Binding a charged helical surface that also shows its phenylalanines

The target is a DUF1476 domain-containing protein from Alphaproteobacteria, and the binder is a 92-residue helical minibinder. The site poses a mixed chemical problem. Acidic side chains lie beside exposed phenylalanines, a few basic residues are scattered among them, and a glycine-containing loop closes one end. A binder has to pair charges without leaving greasy surface uncovered, and cover greasy surface without burying unpaired charge. All structures and outcomes here were computed from models and interface scores; nothing was measured.

Target sequence: MTSFDRREEAFEAKFAHDEENAFKVRAHALRMLGLWAADKLGETGKAAEDYARSLIDADIGGTPEAAFNKLVLDLSGCGVDAKQIREKRDALFATAQRAPD

Starting binder sequence: SESREELIRRVLRLVRRYRGRVAKRLGEVTPETVLRAFERIARHFDEEVLRELLELAERGSDEEVVEVLYRLVIYFQRYRGDPEAFRRALRQ

The two are predicted to dock like this:
Amino acid sequence: MTSFDRREEAFEAKFAHDEENAFKVRAHALRMLGLWAADKLGETGKAAEDYARSLIDADIGGTPEAAFNKLVLDLSGCGVDAKQIREKRDALFATAQRAPD
Amino acid sequence: SESREELIRRVLRLVRRYRGRVAKRLGEVTPETVLRAFERIARHFDEEVLRELLELAERGSDEEVVEVLYRLVIYFQRYRGDPEAFRRALRQ
């Protein structure tokens, strides 16, 4: 293995690790956001957990906006608008980045 | 030659076989979520990527296949349709 090959492998390994961590941070943040939204919907226990999972399900493999659009639709009757959803999302994502898992 | 849609169907059958192990590797998701995710993600694969994945499944270990499928989800999640991300996942 040449020094050029070693350098490329080091960048690829770091990139893969960073992407794995970013995925876990995002999934954790989405779980918290889903639980917050479930509370607004009046759901508790298993129903709240199922809702949070459904938010993650919508995100994975979907468009970047899929989870957000789902929240806007689901919370439309709860007095929670898109601005409030965006603000909560941003706060929870910031928190997840500082204290992963 | 085999159409792109036929290649996608073969890839999805491969994903169905491994979805449980991929879900375990990802965490936070179910095997059904993995399958649904790939139904979306495979739309972004060109024929070359599809054939490379199927070739890996024929020659590689179960662990190698699971790792590539796992990385495809992660890279798509991060880069949302960037073709280079999919090729990067196949190289690792």

On the target, F4, E8, F11, E12, F15, E19, E20 and F23 lie along helical surface, with K14 and R26 nearby. A second region runs from R53 through D57, D59 and I60 to the loop at G62 to P64. In the starting model, the binder's helix 2 faced the second region, while helices 4 and 5 lay mostly along the first. Each trial below made its mutations together on the baseline, the best design so far.

Trial 1 combined R to E at position 40, I to V at position 41 and R to H at position 71. In helix 2, the binder's R40 side chain hydrogen-bonded to the target backbone at D57 and I60, and I41 rested against G61. R71, in helix 4, only grazed A16. The combination was a predicted loss for binding, and the baseline stayed as it was. None of the three new residues held a steady contact. A likely contributor is charge: E40 put an acid near the target's D57, where an arginine had been.

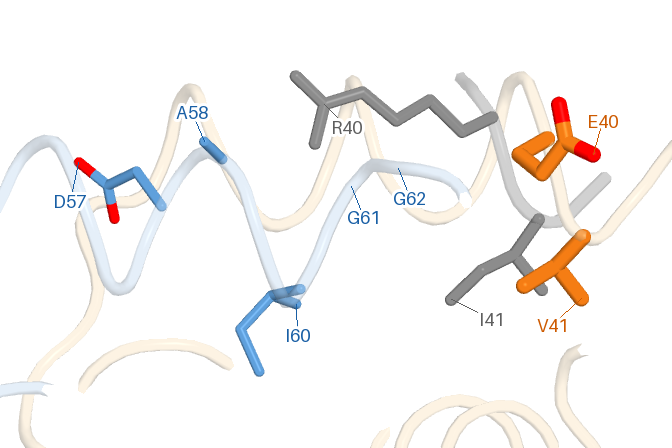
Close-up of R40E and I41V near target residues D57, I60 and G61, with the old side chains in gray, the new ones in orange and the target in blue. Throughout, dashed lines are the polar contacts of just the one model drawn; the text counts only contacts that most of the models share.

Trial 2 combined L to V at position 56, A to R at position 89 and R to E at position 91. L56 in helix 3 and A89 in helix 5 had no steady target contact, and R91 in helix 5 lightly touched E12. The modeled complex suggested that the combination tightened binding to the target, and it became the new baseline. R89 formed a salt bridge with the target's E19, and the unchanged R71 formed one with E20, while R78 lost its own pairing with E19. Opposite charge at position 89 probably helped, though its share was not isolated.

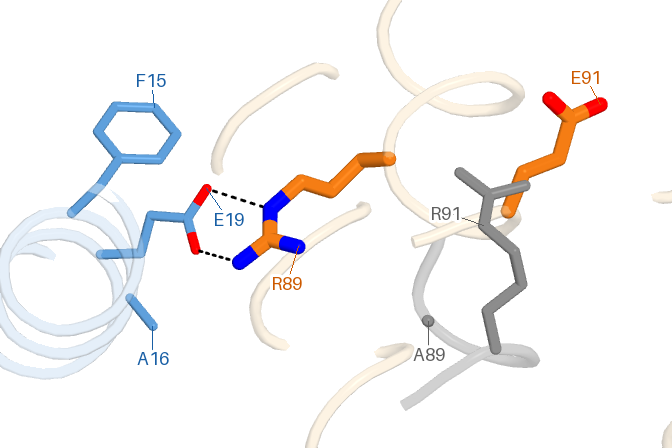
Close-up of A89R and R91E, with target residues F15, A16 and E19.

Trial 3 combined R to Y at position 40, R to M at position 71 and F to L at position 76. R40 now paired with D57 as well as bonding to the loop backbone, R71 paired with E20, and F76 in helix 4 lay against G61. Introduced into this binder, the combination was a large predicted setback for binding, and the baseline was kept. The model gave no trustworthy pose, so no new contacts can be read. Both Y40 and M71 gave up a positive charge next to a target acid, which may have contributed.

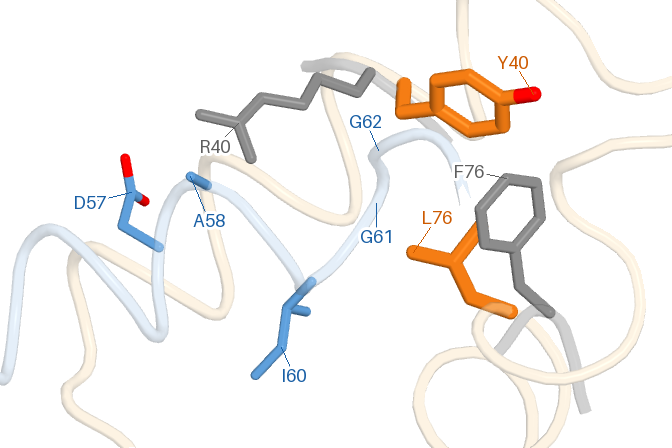
Close-up of R40Y and F76L, with target residues D57, I60 and G61.

Trial 4 combined R to L at position 25, F to H at position 76 and Y to E at position 79. The backbone of R25, in helix 1, hydrogen-bonded to K24; F76 lay against G61; and Y79, in helix 4, hydrogen-bonded to E19. As a result of the combination, predicted affinity toward the target was lost by a wide margin, and the baseline did not change. L25 only brushed K24, the other two new residues held nothing steady, and the pose shifted. Repulsion between E79 and the target's E19 is a plausible part of the cause.

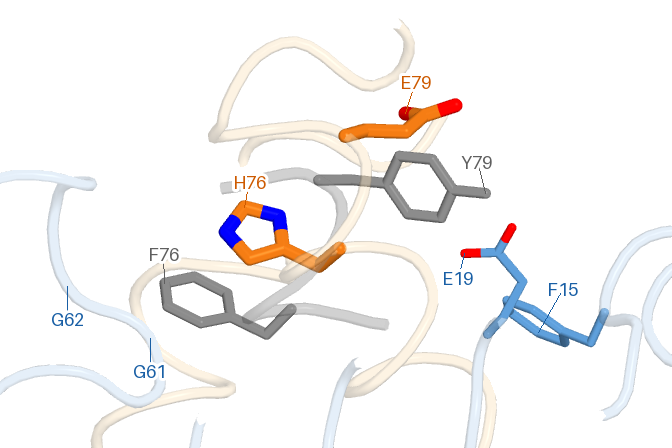
Close-up of Y79E and F76H, with target residues F15, E19 and G61.

Trial 5 combined E to G at position 28 and R to Y at position 78. E28, in the loop after helix 1, touched A27 and H28 and paired with R31 of the target. R78, in helix 4, scarcely met E19. The pair probably improved binding, by the model's reckoning, and was carried forward. The pose shifted: the G28 backbone bonded to R53, the T30 backbone bonded to D57, and Y78 covered E19 and A22. The broad face of tyrosine may suit that spot, but the two mutations were not separated.

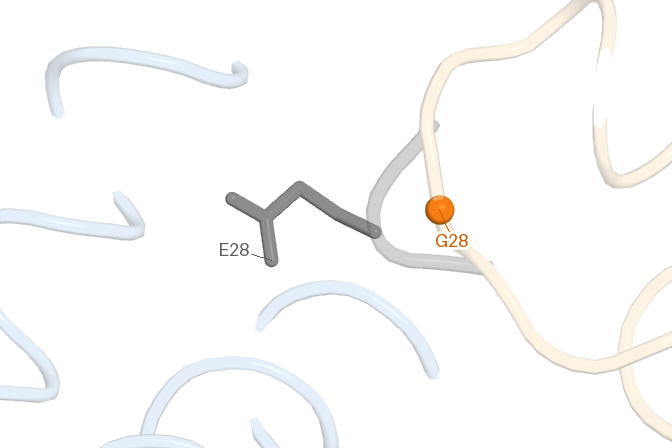
Close-up of E28G, where no target residue is close enough to be drawn.

Trial 6 combined V to I at position 29, A to I at position 37 and Q to H at position 77. V29, in the loop before helix 2, lightly touched I56, D57 and I60. A37, in helix 2, sat on I60. Q77, in helix 4, lay against F23 and I60 and hydrogen-bonded to D59 and to the backbone of D59 and G61. In the model, the combination rendered the binder far less sticky toward the target, so the baseline stood. H77 kept contact with F23 and I60 but lost the hydrogen bonds, and the pose shifted. Losing those polar contacts probably mattered, although the larger I37 may also have done harm.

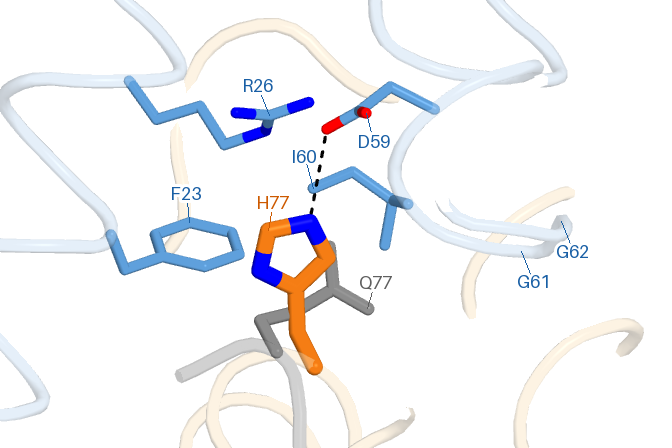
Close-up of Q77H, with target residues F23, D59, I60 and G61.

Trial 7 combined E to R at position 64, I to V at position 74 and Y to M at position 75, all in helix 4. E64 had no steady contact, I74 lay against E19 and F23, and Y75 touched E19. The combination was a predicted gain for binding and became the new baseline. R64 formed salt bridges with the target's E8 and E12, V74 reached F15 as well as its earlier partners, and M75 moved onto F15. The new charge pairing at position 64 is the clearest likely reason, though not an isolated one.

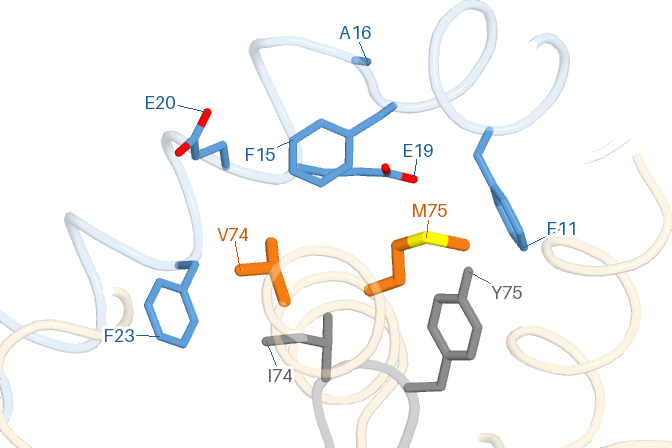
Close-up of I74V and Y75M, with target residues F15, E19 and F23.

Trial 8 combined G to T at position 28 and L to M at position 53. G28 now only skimmed R53, and L53, in helix 3, met nothing on the target. The modeled complex suggested that the pair loosened binding to the target, and the baseline was retained. T28 lightly touched R53, I56 and D57, while M53 still made no contact. The contacts do not explain the decline, since none were lost.

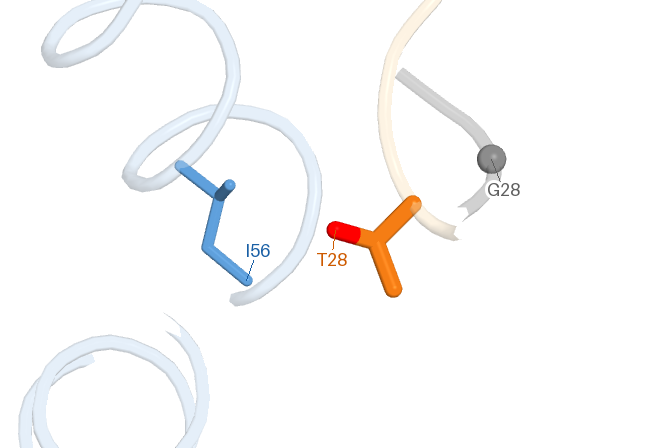
Close-up of G28T, with target residue I56.

Trial 9 combined R to Q at position 89 and E to R at position 91, both in helix 5. R89 paired with E19 and reached the backbone of K14; E91 had no steady contact. Introduced into this binder, the pair was a roughly neutral change for predicted binding, and the baseline was kept. Q89 lost the salt bridge but gained a backbone hydrogen bond to R7, and E52 of the binder picked up contacts with T2 and S3. These gains may have offset the lost charge pairing and several lost contacts with F15.

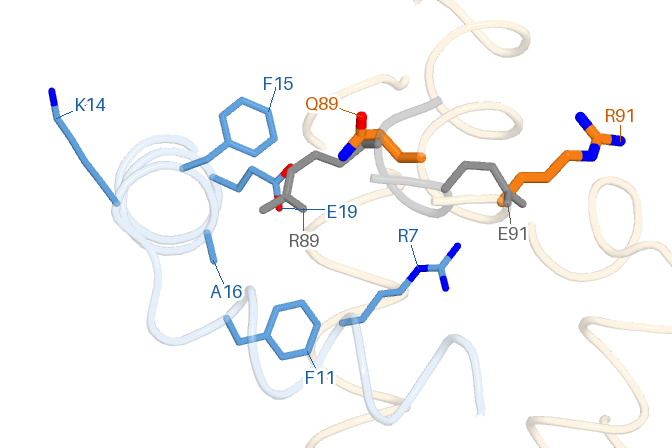
Close-up of R89Q and E91R, with target residues R7, K14, F15 and E19.

Trial 10 combined R to S at position 40, R to N at position 80 and R to Y at position 89. R40 now bonded to the backbone of G62 and lay against G62 and T63. R80, in the loop after helix 4, paired with D59 despite R26 close by, and R89 paired with E19. As a result of the combination, predicted affinity toward the target was lost, and heavily; the baseline was unchanged. No reliable pose emerged. Three positive charges disappeared at once, two of them paired with target acids, which is a reasonable explanation.

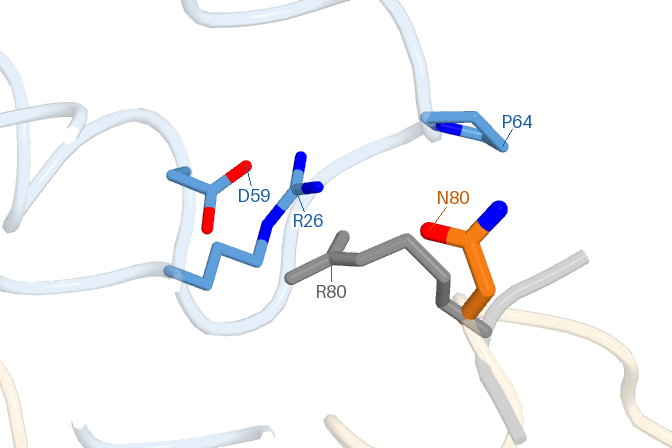
Close-up of R80N, with target residues R26, D59 and P64.

Trial 11 combined T to K at position 30 and R to Q at position 43. The backbone of T30, in the loop before helix 2, hydrogen-bonded to D57; R43, in helix 2, touched nothing. The pair probably made little or no difference to binding, according to the prediction, and was not carried forward. K30 kept the backbone bond and also lay against D57, while Q43 stayed free of the target. Keeping that bond may be why the change was tolerated.

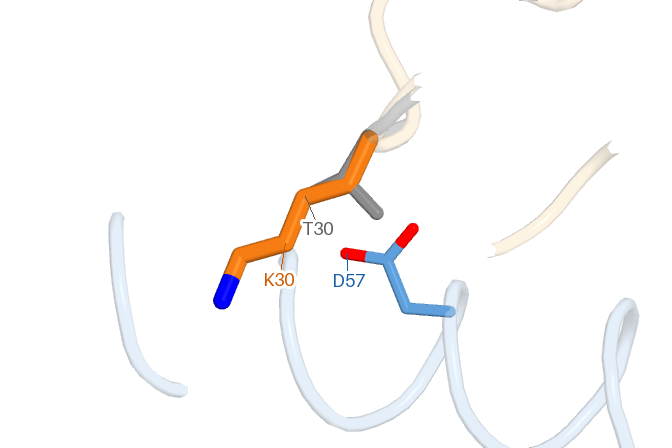
Close-up of T30K, with target residue D57.

Trial 12 combined V to Q at position 29, A to E at position 37 and V to I at position 49. V29 lightly touched I56, D57 and I60, A37 sat on I60, and V49, in helix 3, was away from the target. In the model, the combination rendered the binder far less sticky toward the target, and the baseline remained. The pose could not be trusted. Polar Q29 and charged E37 are poor matches for the greasy I60, a likely factor.

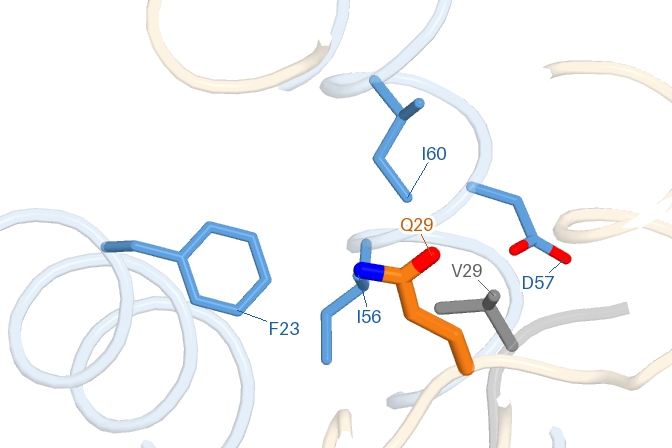
Close-up of V29Q, with target residues I56, D57 and I60.

Trial 13 combined A to N at position 37, Y to A at position 70 and L to F at position 90. A37 sat on I60; Y70, in helix 4, lay against E20 and hydrogen-bonded to it; L90, in helix 5, had no steady contact. The combination was a large predicted loss for binding, leaving the baseline in place. Again the model offered no dependable pose. A70 cannot make the tyrosine's side-chain hydrogen bond, which may account for part of the loss.

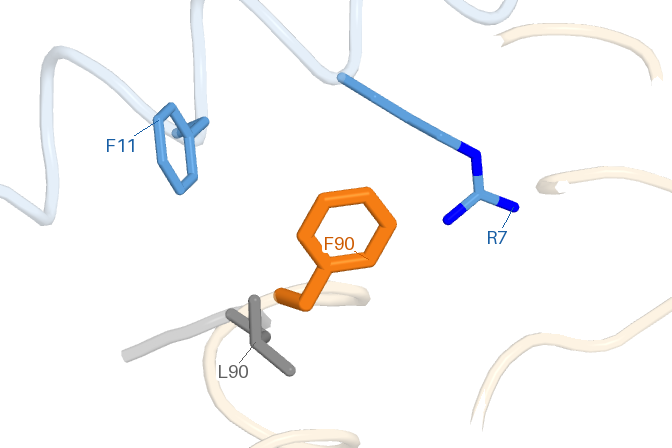
Close-up of L90F, with target residues R7 and F11.

Trial 14 combined R to Y at position 59, L to E at position 72 and Q to L at position 77. R59, in helix 3, was clear of the target; L72, in helix 4, covered F11; Q77 touched F23 and I60 and hydrogen-bonded to D59. The modeled complex suggested that the combination greatly loosened binding to the target, and the baseline held. No pose was clear enough to interpret. E72 would set a charge against a phenylalanine, and L77 cannot make the side-chain hydrogen bond; either could have contributed.

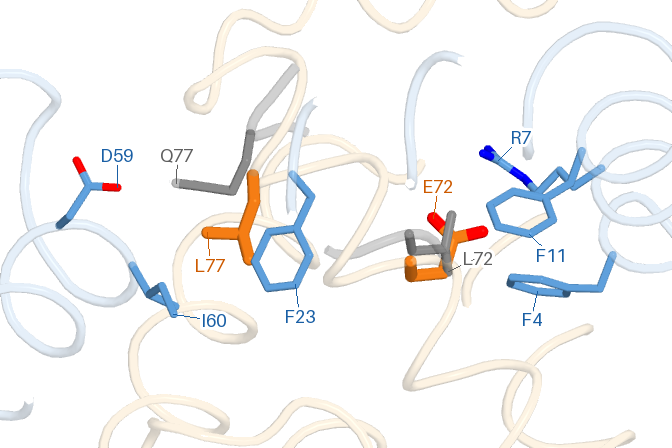
Close-up of Q77L and L72E, with target residues F11, F23, D59 and I60.

Trial 15 combined A to S at position 37 and Q to E at position 92. A37 sat on I60, and Q92, in the C-terminal loop, lay against K14. Introduced into this binder, the pair was a predicted setback for binding, so the baseline was kept. S37 still touched I60, but E92 only grazed K14, and M75 lost F15. The added polarity beside I60 may have cost something; the contacts do not settle it.

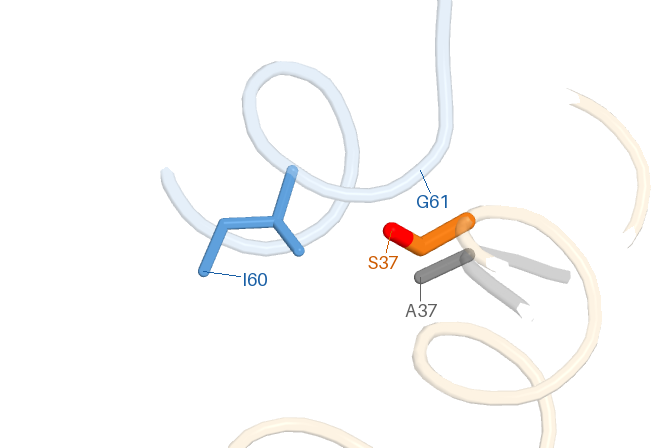
Close-up of A37S, with target residues I60 and G61.

Trial 16 combined R to E at position 64, Y to R at position 78 and R to A at position 89. R64 paired with E8 and E12, Y78 covered E19 and A22, and R89 paired with E19 and held the backbone of K14. As a result of the combination, predicted affinity toward the target was lost by a large margin, and the baseline stood. R78 formed a salt bridge with E19, but E64 and A89 held no steady contact. One new charge pair probably did not repay those lost at two positions.

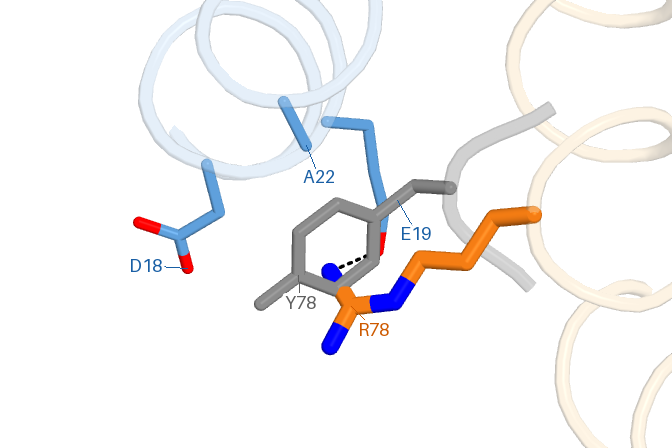
Close-up of Y78R, with target residues E19 and A22.

Trial 17 combined V to D at position 29, V to A at position 49 and R to G at position 89. V29 skimmed I56, D57 and I60, V49 was away from the target, and R89 paired with E19. The combination probably impaired binding severely, by the model's estimate, and the baseline was kept. The pose was too uncertain to read. D29 would bring a negative charge near the target's D57, and G89 has no side chain to pair with E19; both are plausible causes.

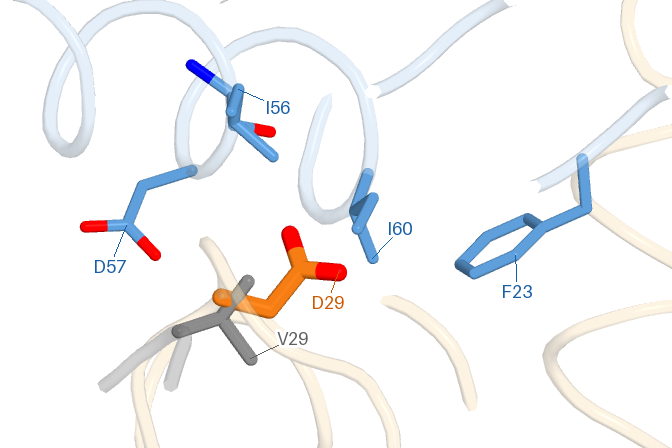
Close-up of V29D, with target residues I56, D57 and I60.

Trial 18 combined V to I at position 74, Y to R at position 78 and R to A at position 89. V74 touched F15, E19 and F23, Y78 covered E19 and A22, and R89 paired with E19 and held the backbone of K14. In the model, the combination rendered the binder far less sticky toward the target, and the baseline was not replaced. I74 lost F15, A89 lost its contacts, and R78 paired with E19. The binder's R25 also lost its salt bridge with E20. Less charge pairing overall is a likely reason, and this time R64 was intact, so its loss was not needed for a large decline.

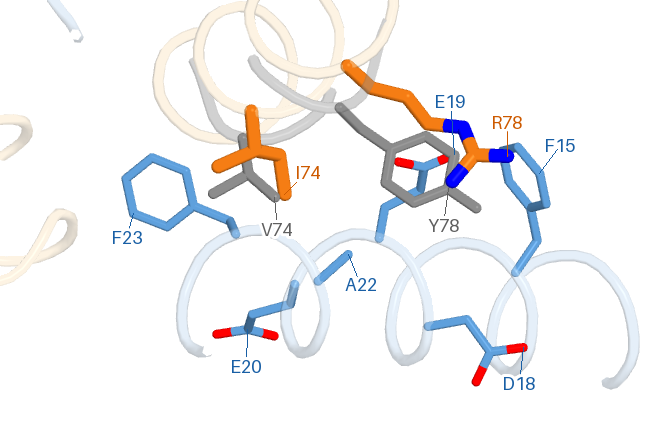
Close-up of V74I and Y78R, with target residues F15, E19, A22 and F23.

The best design overall was therefore the one that emerged from trial 7, carrying the mutations of trials 2, 5 and 7. It was predicted to be far better than the starting binder, with a confidently modeled interface.

Final binder sequence: SESREELIRRVLRLVRRYRGRVAKRLGGVTPETVLRAFERIARHFDEEVLRELLEVAERGSDERVVEVLYRLVVMFQYYRGDPEAFRRRLEQ

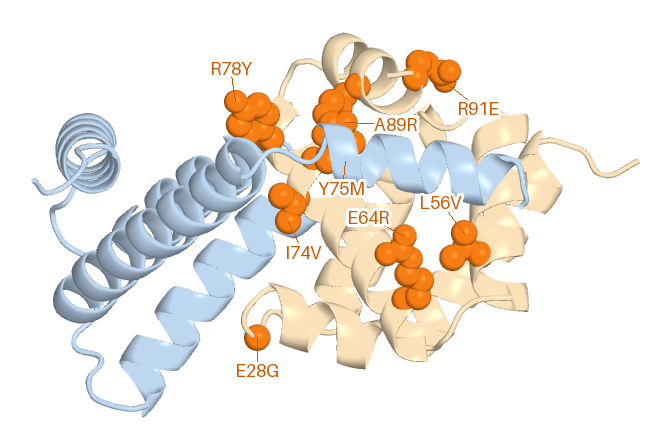
The whole final complex, with the target in pale blue, the binder in pale orange and the side chains that differ from the start as orange spheres.

What does this target want from a binder? The predictions favor positive side chains opposite its acids: R64 near E8 and E12, R71 near E12, R89 near E19, and R80 near D59. R40 seems to belong beside the loop backbone, since E, Y and S there all came with losses. Position 89 carries a caution: Q was roughly neutral alongside E91R, whereas A, G and Y appeared only in combinations that fell far behind.

The phenylalanines favor apolar cover, with L72 on F11, M75 on F15, and V74 across F15 and F23. Near I60, a small apolar residue looks best at position 37, where I, E, N and S all accompanied declines, and V29 fared better than I, Q or D. Q77 combines contact with F23 and I60 and a hydrogen bond to D59, which neither H nor L preserved in a successful design. Tyrosines suit positions 70, 78 and 79 beside E19 and E20, and glycine was favored over E and T at position 28.

The things to avoid are acids facing the target's acids, charge set against its greasy patches, and the loss of several arginines at once. Most mutations were tested in groups, so these are preferences to test one at a time, not settled rules.